# Mutations in a nanobody designed against a putative transcriptional regulator

The target was a putative transcriptional regulator from Synechococcus sp. PCC 7502.

Target sequence: MVTSHQSAKLIKELRYRLGMTQEQFAVQLGVTVSAVNRWENGKVQPSPLALRAMEYLANKDHAMADA

Starting nanobody, numbered sequentially along the chain: QVQLVESGGGLVQAGDSLRLSCAASGRTSRLLAMAWFRQAPGKEREFVAAILLRTGDTYYADSVRGRFTISKDNAKNTVNLRMNSLKSEDTAIYYCAADYWLPNLNISSPSNWRYWGQGTQVTVSS

All structures and binding effects were computed rather than measured, and may be mistaken.

## L102I

Nanobody L102, in CDR3, rested against target L10. With isoleucine there, predicted affinity was essentially unchanged, and the starting nanobody remained the parent sequence, the best design so far. I102 made no consistent target contact, suggesting that the leucine had contributed little.

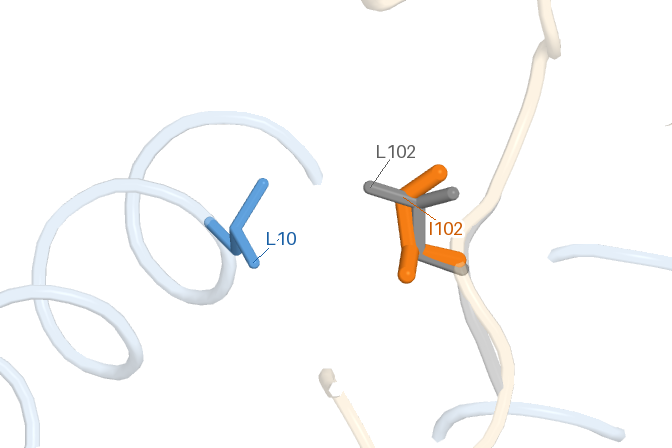
L102I beside target L10, with the old side chain in gray, the new one in orange and the target in blue. Throughout, dashed lines are the polar contacts of just the one model drawn; the text counts only contacts that most of the models share.

## Y100G

In CDR3, Y100 lay against target A58 and H62 and hydrogen-bonded to N59. The glycine design ranked lower and was discarded. It could not be placed reliably on the target, probably because glycine removed the ring's contacts and loosened the loop.

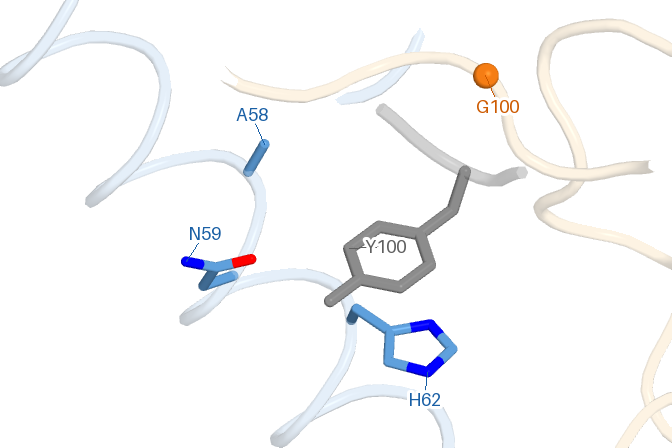
Y100G, laid onto the earlier design's pose, with target A58, N59 and H62.

## R30Y

R30 of CDR1 formed a salt bridge with target D61, contacted A65, and hydrogen-bonded through the backbone to R17, whose like charge lay close by. Tyrosine left the ranking about level and was not kept. Only the A65 contact survived; relief of charge repulsion may have offset the losses.

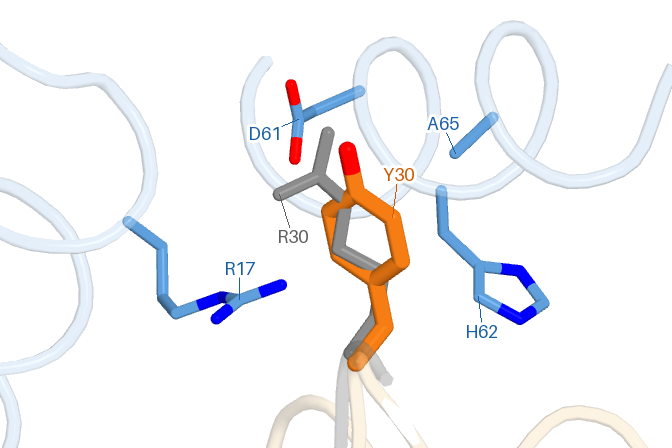
R30Y with target R17, D61, H62 and A65.

## L52Y and L105I

L52 of CDR2 grazed target K9, L10 and E13, while L105 of CDR3 nestled among S7, L10, I11 and L51. Predicted affinity decreased, and the pair was dropped. No dependable binding mode emerged. Tyrosine may have crowded the target helix, or the branched isoleucine may have fitted the hydrophobic patch poorly.

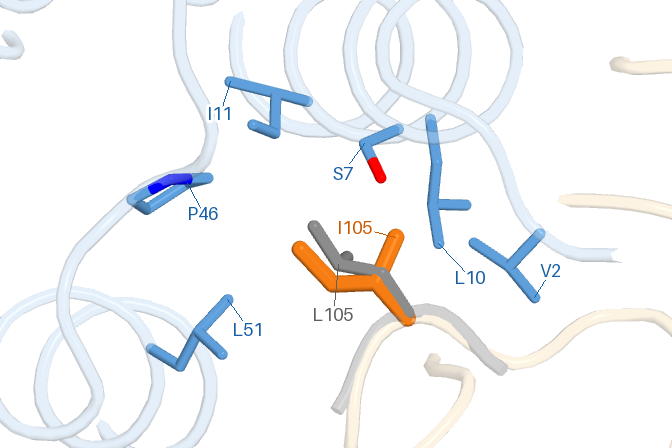
L105I with target V2, S7, L10, I11, P46 and L51.

## R30W

Tryptophan next replaced the arginine that contacted target R17, D61 and A65. The design ranked alongside the parent sequence, which was retained. W30 kept those contacts and the backbone hydrogen bond, although nanobody I107 lost touch with target Q6. As with tyrosine, the salt bridge appeared dispensable when the nearby repulsion also disappeared.

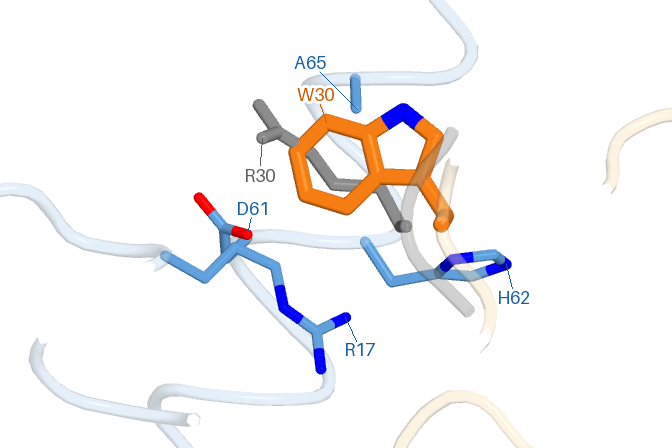
R30W with target R17, D61, H62 and A65.

## L31I and N106S

L31 of CDR1 made a backbone hydrogen bond to target R17, and N106 of CDR3 touched V2. Predicted affinity held steady, and neither mutation was adopted. I31 had no lasting contact, and S106 only brushed V2 and Q6. Nanobody L105 gained target P46 while L32 lost L10, so small changes may have balanced out.

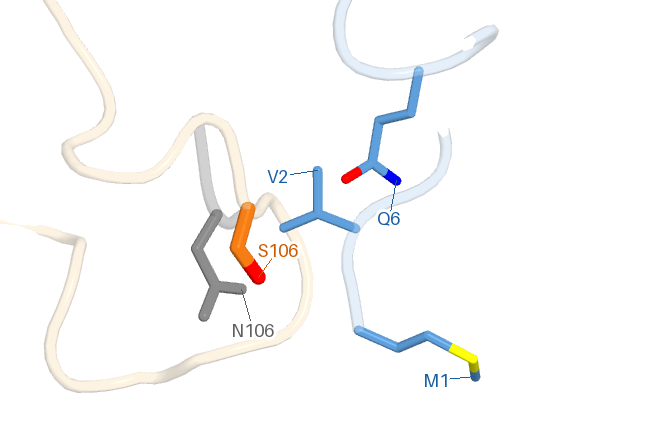
N106S with target M1, V2 and Q6.

## T55M

T55, in CDR2, made only marginal contact with target E13. Methionine brought no clear change in rank and was set aside. It reached K12, E13 and Y16 and formed a backbone hydrogen bond to E13, and nanobody L52 and R54 also gained contacts. However, nanobody L32 and L102 both lost target L10, possibly cancelling the benefit.

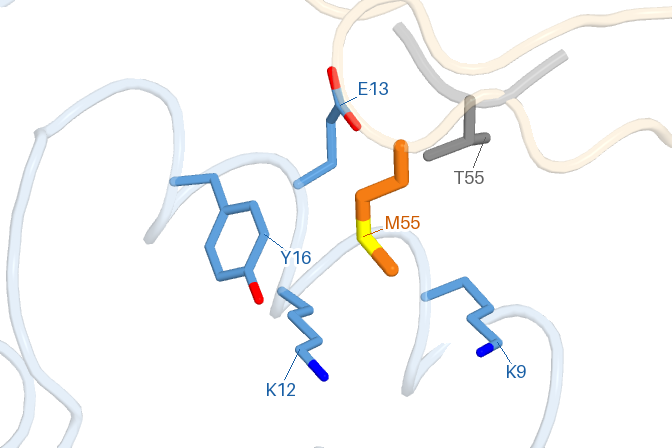
T55M with target K9, K12, E13 and Y16.

## I107F and Y115F

In CDR3, I107 leaned on target Q6 and Y115 skimmed H62. The double mutant ranked about equally, leaving the parent sequence in place. F107 covered both Q6 and L10, whereas F115 had no stable contact. Any gain may have been offset by the loss of Y100's hydrogen bond to target N59 and W101's contact with M54.

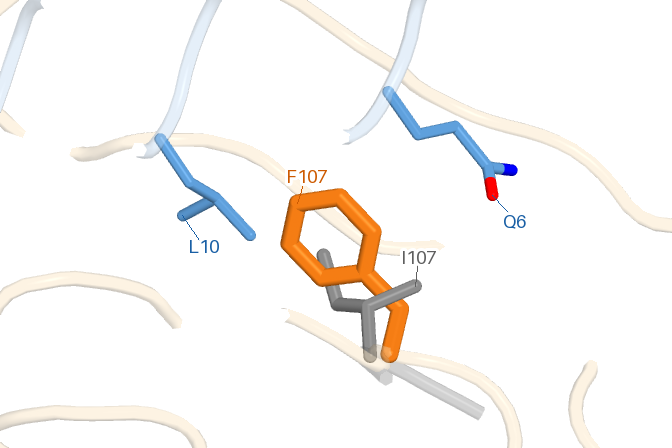
I107F with target Q6 and L10.

## S29E and W101L

S29 of CDR1 lay at the edge of target R17, and W101 of CDR3 sat against L14, M54, E55 and A58. This design ranked lower and was rejected. Its placement was uncertain. Leucine plausibly could not fill the space occupied by the broad indole ring, although the glutamate's effect was not isolated.

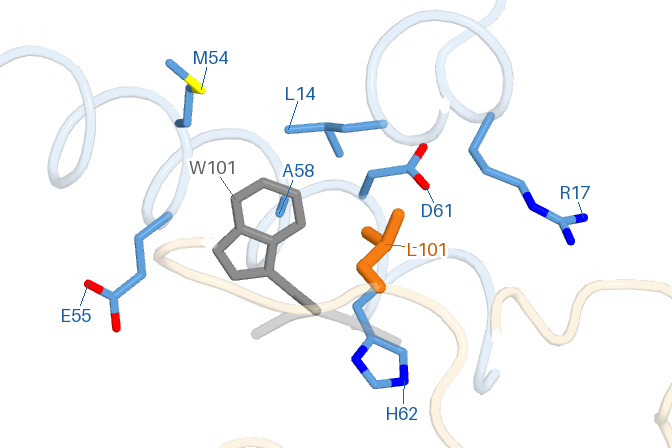
W101L with target L14, R17, M54, E55, A58, D61 and H62.

## Y59S

Y59 of CDR2 rested on target Q6. With serine, predicted affinity neither increased nor decreased appreciably, and the tyrosine stayed. S59 hydrogen-bonded to Q6, and nanobody L105 picked up target P46. The aromatic ring therefore seemed unnecessary.

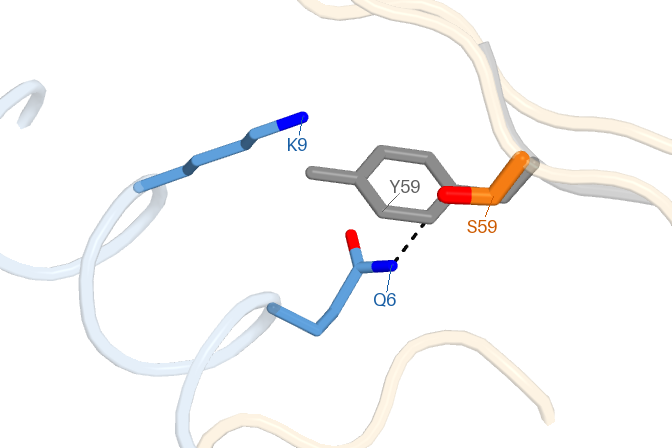
Y59S with target Q6 and K9.

## Y115H

Y115, which only skimmed target H62, was changed to histidine. Predicted affinity increased, and this design became the parent sequence. H115 made no persistent target contact. Nanobody L105 gained target P46, but had also done so in designs whose rank was unchanged, so the contacts did not explain the improvement.

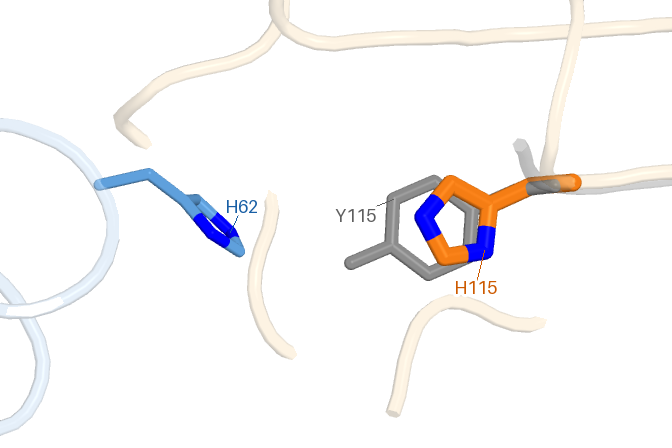
Y115H with target H62.

## L52F and N104Y

L52 lightly touched target K9, L10 and E13, and N104 of CDR3 lightly touched L51. The design ranked far lower than the new parent sequence and was abandoned. No credible complex was obtained. Two added rings may have overfilled the interface, and the earlier L52Y design was consistent with limited room at 52, though neither design isolated that position.

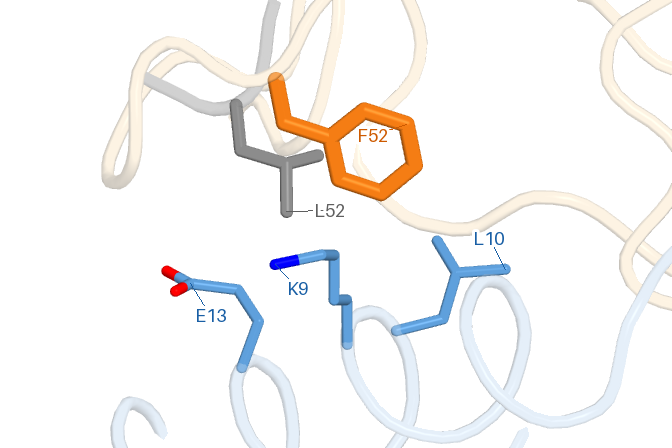
L52F with target K9, L10 and E13.

## R27V

R27 of CDR1 lay against target D66 and formed a salt bridge with it. Valine decreased predicted affinity, so arginine was retained. V27 scarcely reached D66, and nanobody L105 lost target P46. The short, neutral side chain probably sacrificed a useful charge pair.

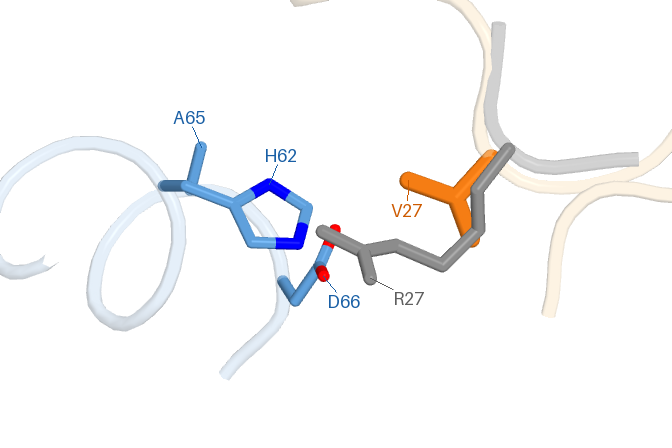
R27V with target H62, A65 and D66.

## R54H

R54 of CDR2 contacted target E13 and Y16, making a salt bridge with E13. With histidine the design ranked far higher and became the parent sequence, carrying Y115H with it.

H54 hydrogen-bonded to E13 through both side chain and backbone, and lay against E13 and R17. Nanobody L52 gained target K9 and E13, and L32 exchanged L10 for L14. R30's unfavorable approach to target R17 disappeared, as did the salt bridge between nanobody D57 and target K9. The compact, largely neutral ring probably let CDR2 settle closer to the helix.

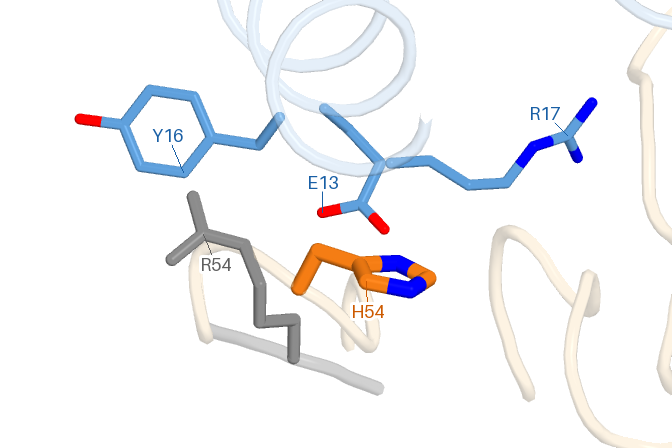
R54H with target E13, Y16 and R17.

## Y59V and L102I

In this parent sequence, Y59 contacted target Q6 and K9 and hydrogen-bonded to the Q6 backbone, while L102 touched L10. Together the mutations increased predicted affinity, and both were carried forward. V59 retained only the Q6 contact, and I102 just grazed L10. Smaller bulk at 59 may have eased the fit, but the contacts offered no clear explanation. L102I had been neutral alone in the starting nanobody, which did not settle its role here.

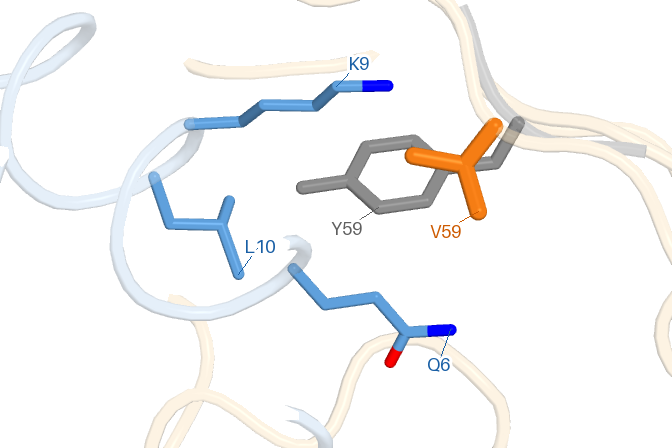
Y59V with target Q6, K9 and L10.

## H54R and W101N

H54 hydrogen-bonded to target E13 and contacted Y16 and R17, while W101 still lay against L14, M54, E55 and A58. Predicted affinity decreased sharply, and the parent sequence stood. The variant had no well-defined position on the target. The reversion undid a favorable mutation, but earlier designs had docked with arginine, so placing a small polar residue on a largely hydrophobic patch probably contributed too.

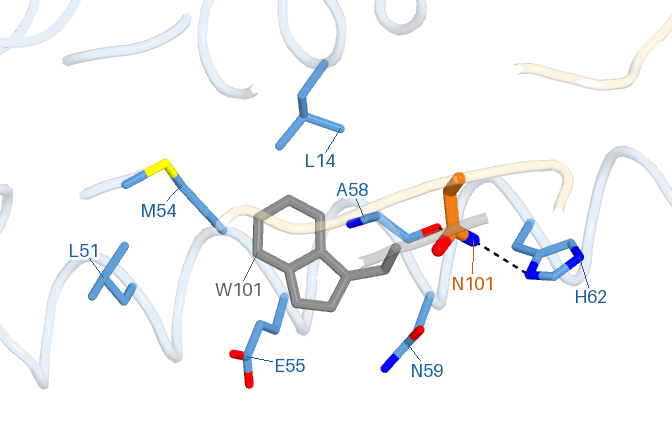
W101N with target L14, L51, M54, E55, A58, N59 and H62.

## The resulting design and the target's preferences

The best design combined R54H, Y59V, L102I and Y115H. It ranked far higher than the starting nanobody, and its interface was predicted with confidence.

Final sequence: QVQLVESGGGLVQAGDSLRLSCAASGRTSRLLAMAWFRQAPGKEREFVAAILLHTGDTVYADSVRGRFTISKDNAKNTVNLRMNSLKSEDTAIYYCAADYWIPNLNISSPSNWRHWGQGTQVTVSS

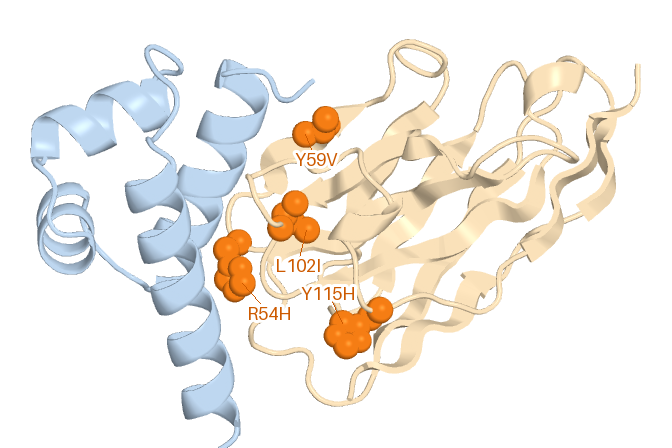
The final complex, with the target in pale blue, the nanobody in pale orange and the mutated side chains as orange spheres.

The predictions favored a hydrophobic center supplied by CDR3, with W101 against target L14, M54, E55 and A58, and L105 against S7, L10, I11 and L51. Beside them, tyrosine at nanobody position 100 was preferred to glycine. In CDR2, the clearest preference was for histidine over arginine at 54, hydrogen-bonded to target E13, with L52 and T55 fitting along the same helix. At the rim, the predictions favored a long, positive side chain at nanobody position 27, paired with target D66.

Nanobody position 30 tolerated aromatic residues, and 59 tolerated small ones. Histidine at 115 and the pairing of V59 with I102 were favored for reasons the contacts left unclear. The predictions argued against stripping the side chain from 100 or the charge from 27. They also cautioned against shrinking W101, altering L105 or placing an aromatic ring at 52, although each of those was tested only alongside another mutation.